# Nanobody edits against HyaE

The target was the hydrogenase-1 operon protein HyaE from Insolitispirillum peregrinum. The site spanned two helical stretches, a strand and adjoining loops, and the binder was a 114-residue nanobody.

Target sequence: MSVHLDRLQTLGATRLNAATVADFLTAPDCLILVPGNPTRVREANDAAVIFPDLVQAVQAATGRSLAVGFLPSEDETEALRAELGVLAYPCVIAWRNGAFAGVVAHLRPWSEYVSETTALFPAVAA

Starting binder: QVQLVETGGGLVQPGGSLRLSCTASGFTLSTGVATWYRQAPGKQRELVAVILTRLGPSNYTDSVRGRFTISRDNTKNMVYLQMNSLKPEDTAVYYCNVQAANSWGQGTQVTVSS

This is the structural model for those sequences.
């Protein structure tokens, strides 16, 4: 696991694998980072570095508290990717109330990244 | 083209049991997370249980843990919810969903009353 993913875990993000994902998906609002393999995906490390800021921005914009997880490339299996809806690297995947809510594929310019990810979580009243 | 049908609901006494079934047509369940939900009158739809249909692990909301069991039979393309020790507060319409369906079925009514 990269130093950037280790940092995410220290910040309270859940490391996902076949054994942990079902427990994670019962949370009301889930955001999952899938960075891809950093030796093959150039943006993988950048995605991991900015992910805490993205989470904070989305929580501020929506008023929601997100359950936050990441899927390290060494824990990916074909079955796990298929069940989570992983189609691109890097990506962030939203799950809401036990159902797939959408994906933001690849790194985006910051304002677009925040707005597209925010759109996957309806705002709550302040 | 993808269709979900929930069956197995009914009227049951407190402490009783029911087994709900979810059928998917036009779609194979084995690559999707399957989820049971319920909605009581005047309330928001709430999550009950999830299962990774290919991998097998499952989880439950706290109010049903230990009483309900989600399972699947991939050869029959079905997902089940075994409901034991039913309580009046379990009264609701129950729905299944899977990732690829992107739509809701009609649901099946469960009523727990004396």
């Amino acid at each position: 696991m990269s130093v950037h993913l280790d940092r995410l875990q220290t910040l309270g993000a859940t490391r996902l694998n076949a054994a942990t994902v079902a427990d994670f998906l019962t949370a009301p609002d889930c955001l999952i980072l899938v960075p891809g393999n950093p030796t093959r995906v150039r943006e993988a490390n950048d995605a991991a570095v900015i992910f805490p800021d993205l989470v904070q921005a989305v929580q501020a914009a929506t008023g929601r508290s997100l359950a936050v997880g990441f899927l390290p490339s060494e824990d990916e299996t074909e079955a796990l990717r298929a069940e989570l809806g992983v189609l691109a690297y890097p990506c962030v995947i939203a799950w809401r109330n036990g159902a797939f809510a959408g994906v933001v594929a690849h790194l985006r310019p910051w304002s677009e990244y925040v707005s597209e990810t925010t759109a996957l979580f309806p705002a709550v009243a302040a | 083209q993808v269709q979900l049908v929930e069956t197995g609901g009914g009227l049951v006494q407190p402490g009783g049991s029911l087994r709900l079934s979810c059928t998917a047509s036009g779609f194979t369940l084995s690559t999707g997370v399957a989820t049971w939900y319920r909605q009581a009158p005047g309330k928001q739809r709430e999550l009950v249980a999830v299962i990774l249909t290919r991998l097998g692990p499952s989880n439950y909301t706290d109010s049903v843990r230990g009483r309900f069991t989600i399972s699947r039979d991939n050869t029959k393309n079905m997902v089940y919810l075994q409901m034991n020790s039913l309580k009046p507060e379990d009264t609701a319409v129950y729905y299944c969903n899977v990732q690829a369906a992107n739509s809701w079925g009609q649901g099946t009514q469960v009523t727990v009353s004396s």

Residues are numbered sequentially along each chain, not by an antibody scheme. All structures and outcomes here were computed rather than measured, and real binding may differ. Each mutant was compared with the parent sequence, meaning the best design up to that point.

## The CDR2 loop and the target helices

With isoleucine in place of the binder's Leu52 and tyrosine in place of Leu55, predicted binding worsened sharply. Leu52 had rested against target Val21, Ala22 and Glu83. Leu55 had lain on Ala18, Ala79 and Leu80, with a backbone hydrogen bond to Glu83. The mutant had no reliable pose, perhaps because earlier branching or a ring fitted these surfaces poorly.

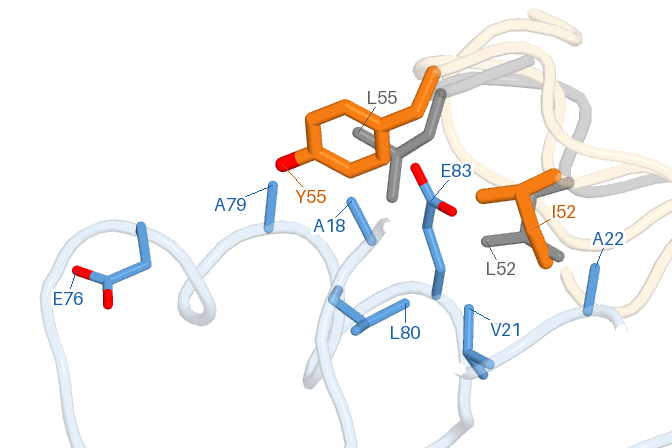
Isoleucine at 52 and tyrosine at 55 near target Val21, Ala22, Leu80 and Glu83, with old side chains gray, new ones orange and target residues blue. These views use one predicted model apiece and draw its polar contacts as dashes; the text follows the consensus of the predictions, so the two can differ.

When the binder took on alanine in place of Ser30 and aspartate in place of Thr53, its expected engagement was greatly impaired. Ser30 had made no lasting contact, and Thr53 had only grazed target Glu83. Repulsion between aspartate and that glutamate might explain why no clear pose emerged.

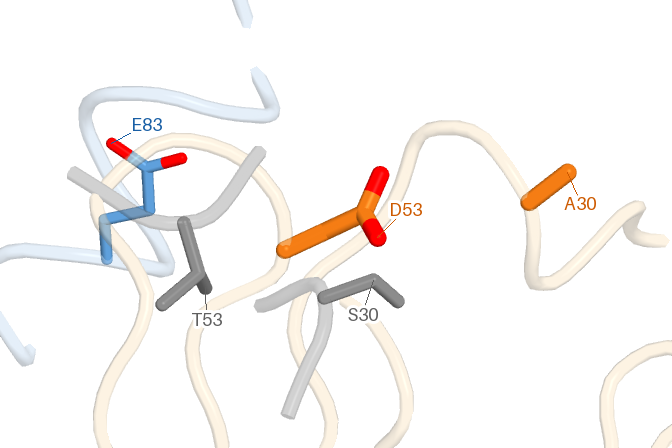
Alanine at 30 and aspartate at 53, with target Glu83.

As a result of serine in place of Thr35 and phenylalanine in place of Leu55, modelled affinity fell steeply. Thr35 had hydrogen-bonded to the backbone of target Gly98. Serine retained a hydroxyl, so the ring on the Ala79 and Leu80 patch seemed the likelier reason for the uncertain pose, though the edits were not separated.

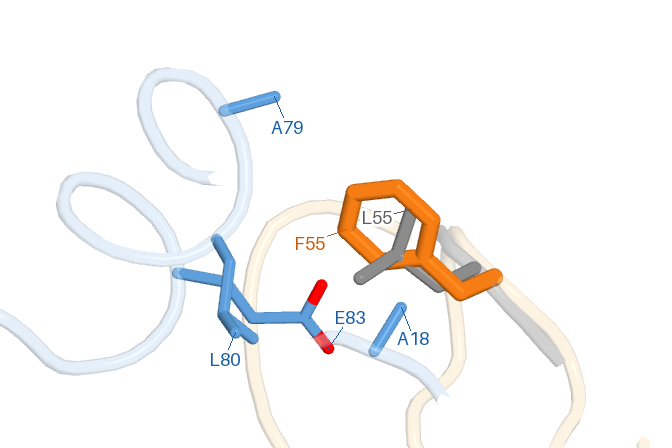
Phenylalanine at 55 with target Ala18, Ala79, Leu80 and Glu83.

## CDR3 and the target strand

With glycine in place of the binder's Gln99, the predicted grip was far looser than before. Glutamine had lain against target Trp95 and Phe100. Removing its side chain probably uncovered those rings and made the loop more flexible, and the binder no longer settled in a definite position.

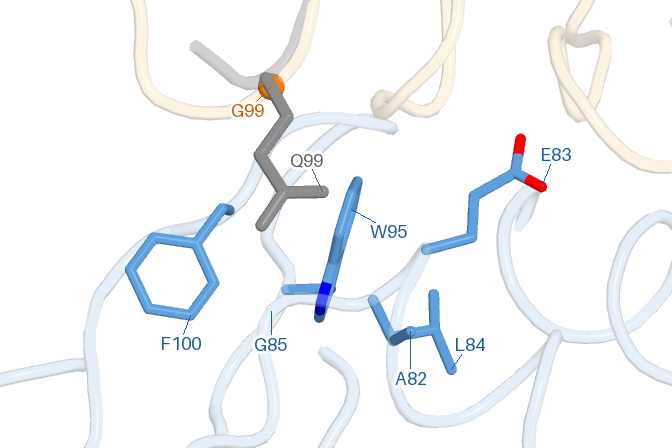
Glycine at 99 with target residues including Leu84, Trp95 and Phe100.

## CDR1 and CDR2 around Ala22 and Glu83

The mutant with glycine in place of Arg54 and leucine in place of Asn59 was a much weaker predicted binder than the parent sequence. Arg54 had leaned on target Ala79 and Glu83, bonding to the latter through its backbone. Asn59 had touched Ala22 and Thr26 and hydrogen-bonded to Asp23, which leucine's side chain could not do. No trustworthy pose remained.

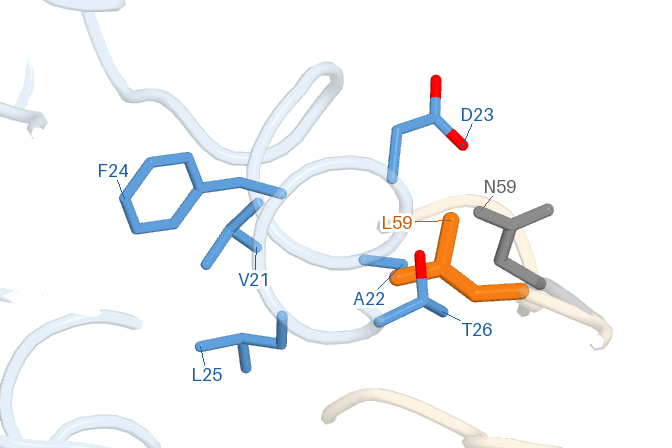
Leucine at 59 near target Ala22, Asp23 and Thr26, with the mutant laid onto the earlier pose.

With aspartate in place of Thr31 and threonine in place of Pro57, computed binding deteriorated badly. Thr31 had only brushed target Ala82 and Glu83, and Pro57 had skimmed Ala18 and Ala22. Such light contacts did not explain the lost pose, though an acid near Glu83 or a less rigid loop might have contributed.

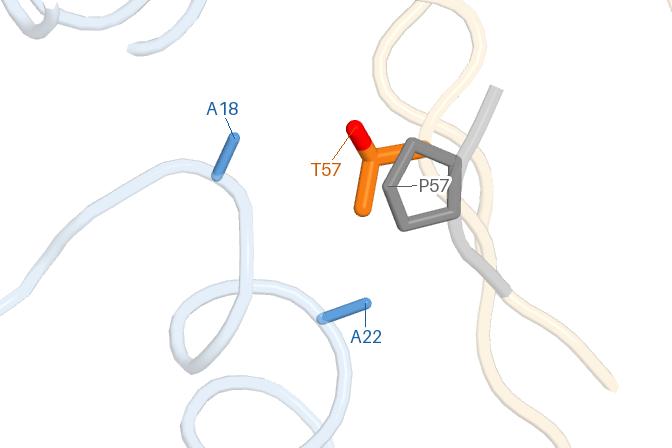
Threonine at 57 with target Ala18 and Ala22.

With phenylalanine alone in place of Leu52, predicted binding worsened greatly, leaving no dependable pose. The space that leucine had filled between target Val21, Ala22 and Glu83 apparently could not accommodate a broad, rigid ring, however hydrophobic.

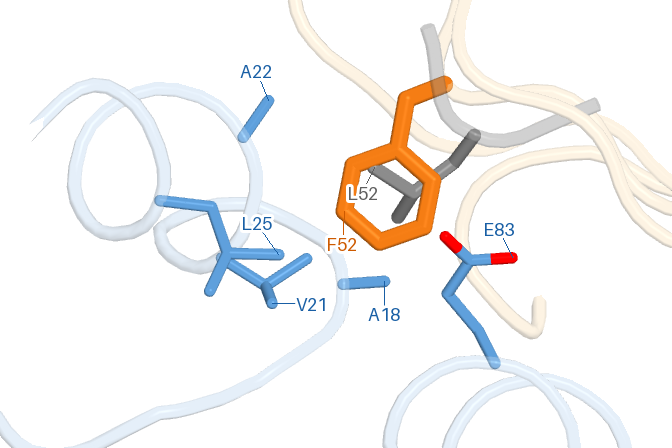
Phenylalanine at 52 with target Val21, Ala22, Leu25 and Glu83.

When the binder took on isoleucine in place of Thr31 and methionine in place of Leu52, its expected engagement was severely impaired and its placement became uncertain. Thr31 had been marginal to the interface, so the likelier cause was trading leucine's compact fit against target Val21 and Ala22 for a longer, more flexible chain.

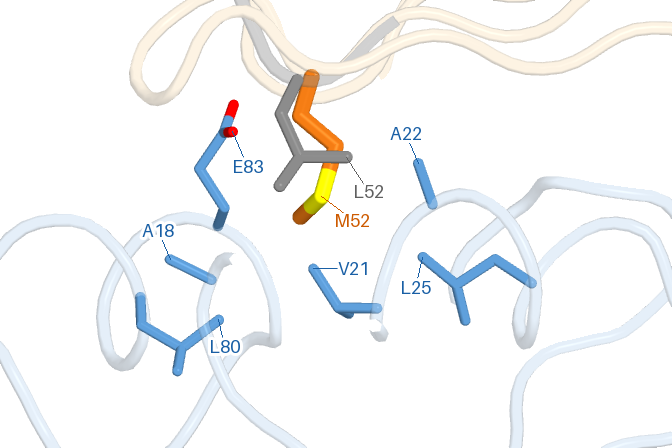
Methionine at 52 with target Val21, Ala22, Leu80 and Glu83.

As a result of proline in place of Gly32 and tyrosine in place of Arg54, modelled affinity decreased sharply, with no convincing pose. Gly32 had scarcely reached target Glu83, while Arg54 had rested on it. Proline might have distorted CDR1, or tyrosine might have crowded the helix.

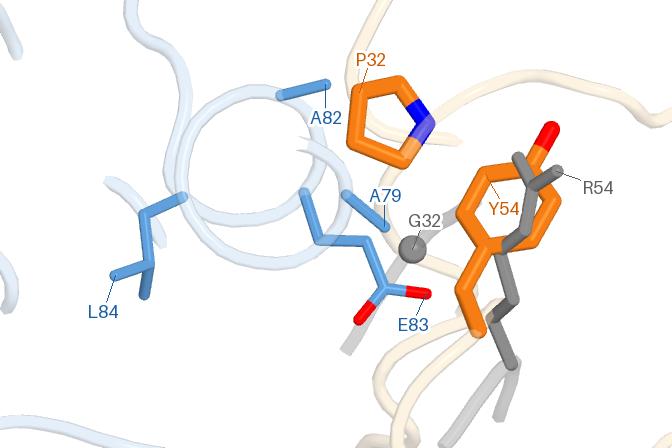
Proline at 32 and tyrosine at 54 with target Ala79, Ala82, Glu83 and Leu84.

With leucine in place of Thr31 and arginine in place of Asn59, the predicted grip was far tighter than before. Arg59 kept against target Ala22 and replaced the hydrogen bond to Asp23 with a salt bridge, but gave up Thr26. Leu31 made no persistent contact. Elsewhere, binder Gln99 gained packing on Leu84, while Val50 and Leu52 eased away from Ala22. The charge pairing might have helped, but neither edit was tested alone. This mutant became the parent sequence.

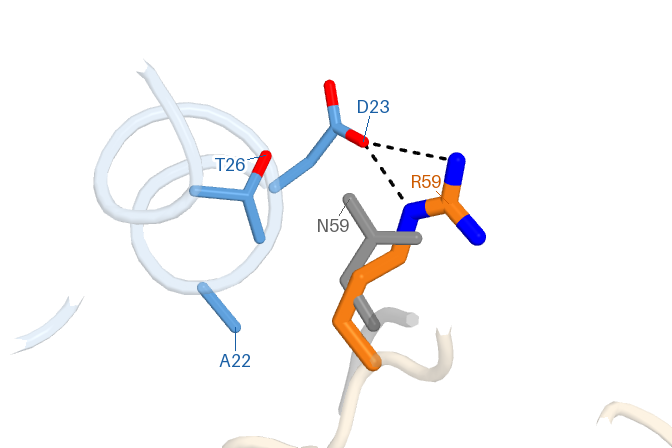
Arginine at 59 with target Ala22, Asp23 and Thr26.

## The middle of the binding face and CDR1

The mutant with histidine in place of Val50 was a much weaker predicted binder than the parent sequence. Valine had only lightly touched target Ala22 and Thr26. A larger, polar ring probably lacked room there, and no stable placement was found.

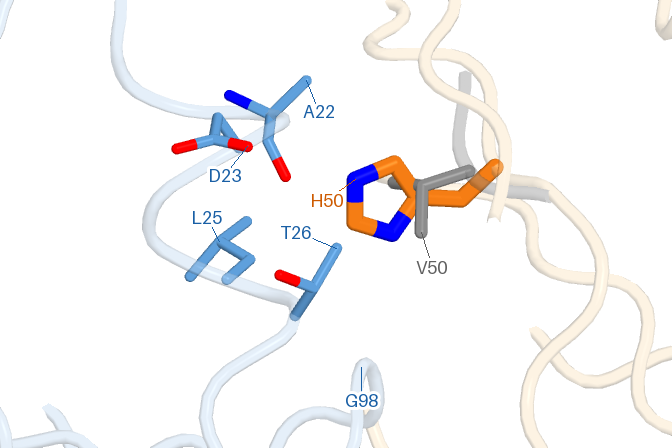
Histidine at 50 near target Ala22, Leu25 and Thr26, with the mutant laid onto the earlier pose.

With tryptophan in place of Leu52 and phenylalanine in place of the binder's Asn97, computed binding deteriorated heavily and the pose became unreliable. Leu52 had sat against target Val21 and Glu83, whereas Asn97 had just grazed Ala99. Crowding at 52 would fit the earlier phenylalanine result, although either edit could have contributed.

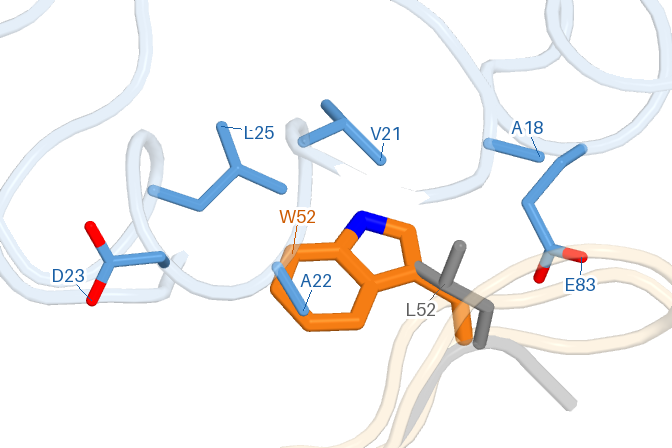
Tryptophan at 52 near target Val21, Ala22 and Glu83, with the mutant laid onto the earlier pose.

With aspartate in place of Gly32, predicted binding worsened drastically, and no clear pose survived. Glycine had sat just within reach of target Glu83. Aspartate might have repelled that residue, or the loop might have needed glycine's small size and backbone freedom.

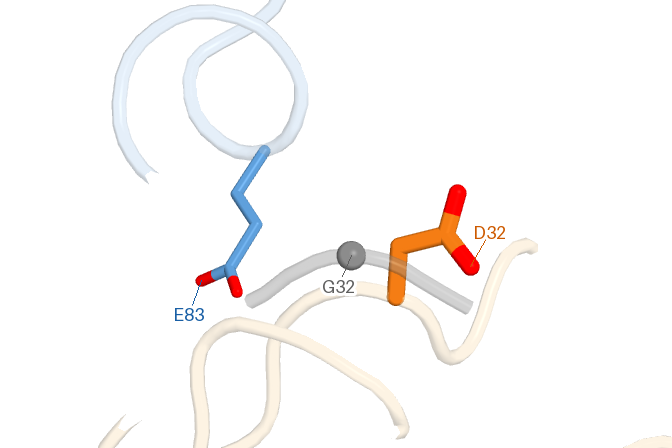
Aspartate at 32 with target Glu83.

## CDR2 along the Ala22 and Asp23 helix

When the binder took on serine in place of Arg59, its expected engagement was enhanced. Serine still packed against target Ala22 and Asp23, with a hydrogen bond replacing the salt bridge. Binder Leu52 regained Ala22, while Tyr37 lost a hydrogen bond to the backbone of target Ala99 and Gln99 left Leu84. The shorter side chain perhaps let CDR2 sit more snugly, and the salt bridge appeared dispensable. This edit was carried forward.

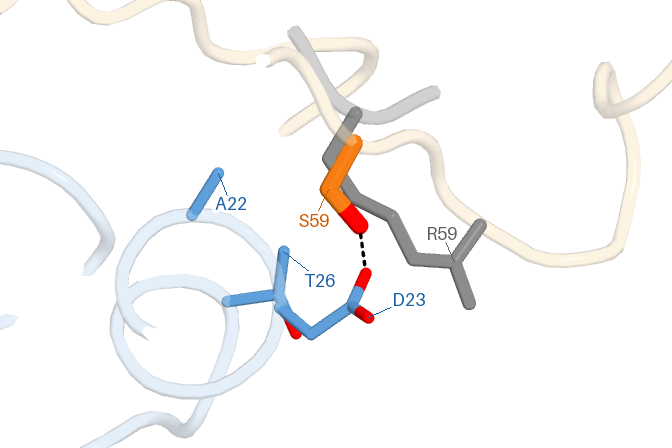
Serine at 59 with target Ala22, Asp23 and Thr26.

As a result of threonine in place of Ser58 and asparagine in place of Ser59, modelled affinity dropped steeply. Thr58 brushed target Ala22 as serine had, and Asn59 kept the Ala22 packing and the Asp23 hydrogen bond while adding Thr26. These contacts did not account for the decline.

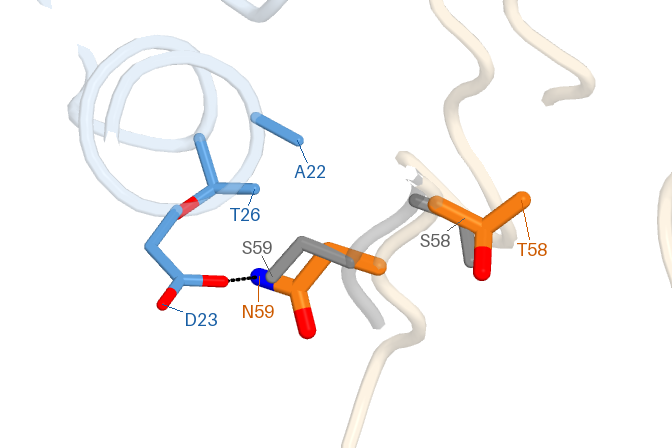
Threonine at 58 and asparagine at 59 with target Ala22, Asp23 and Thr26.

With glycine in place of Val50 and alanine in place of Leu52, the predicted grip was far looser than before. Both original side chains had covered target Ala22, and Leu52 had also met Val21 and Glu83. Trimming them probably left a gap, and the binder had no well-defined pose.

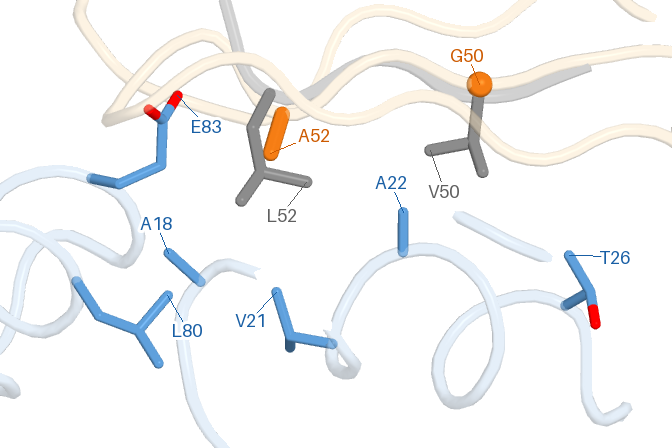
Glycine at 50 and alanine at 52 near target Val21, Ala22 and Glu83, with the mutant laid onto the earlier pose.

The mutant with glutamine in place of Arg54 and arginine in place of Ser58 was a stronger predicted binder than the parent sequence. Gln54 preserved the packing and backbone hydrogen bond to target Glu83 but lost arginine's contact with Ala82. Arg58, like serine, only skimmed Ala22, and binder Pro57 settled onto Ala18. That new packing might have helped, though neither edit could be credited alone. Both were kept.

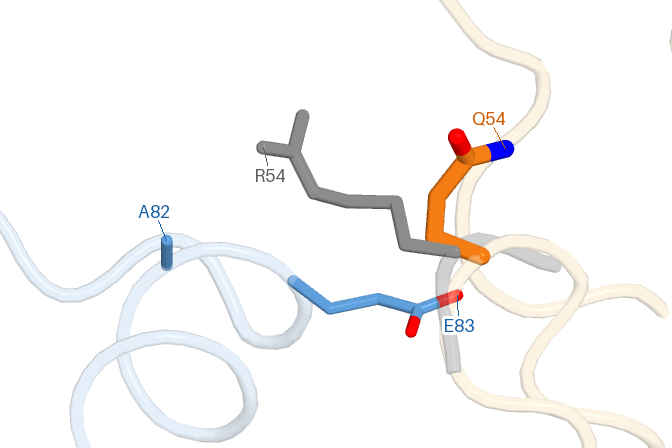
Glutamine at 54 with target Ala82 and Glu83.

## What the target wants from a binder

That last mutant was the best overall. It differed from the start by Leu31, Gln54, Arg58 and Ser59, and had far better predicted binding and a confidently modelled interface.

Final binder: QVQLVETGGGLVQPGGSLRLSCTASGFTLSLGVATWYRQAPGKQRELVAVILTQLGPRSYTDSVRGRFTISRDNTKNMVYLQMNSLKPEDTAVYYCNVQAANSWGQGTQVTVSS

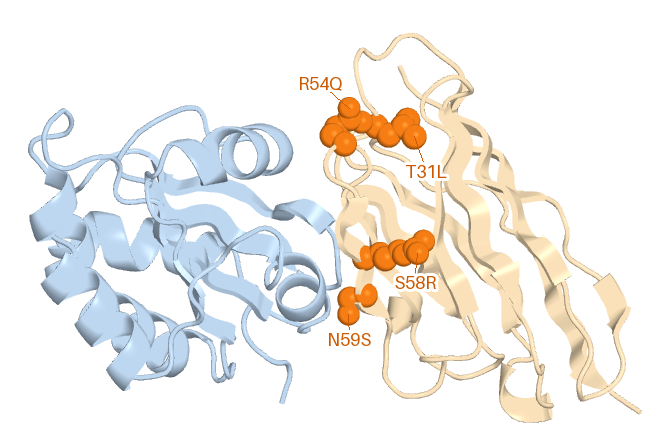
The final complex, with the target pale blue, the binder pale orange and side chains that differ from the start as orange spheres.

The predictions favored a CDR2 fitted closely to the target helices. It used leucine at 52 against Val21, Ala22 and Glu83, leucine at 55 on Ala79 and Leu80, and proline at 57 on Ala18. The backbone of binder residues 53 to 55 hydrogen-bonded to Glu83, with no need for a positive charge at 54. At 59, a small hydrogen-bond donor to Asp23 was preferred over arginine.

On the rest of the face, binder Val33 and Gln99 covered target Trp95, and Leu47 met Thr26. The hydroxyl-bearing Thr35 and Tyr37 bonded to the backbone of target Gly98 and Asn97, respectively. Of these binder residues, only Gln99 was tested alone.

Single edits argued against phenylalanine at 52, histidine at 50, aspartate at 32 and glycine at 99. Paired edits suggested, less firmly, avoiding other replacements for Leu52, aromatic rings at 54 or 55, and further acidic side chains near target Glu83.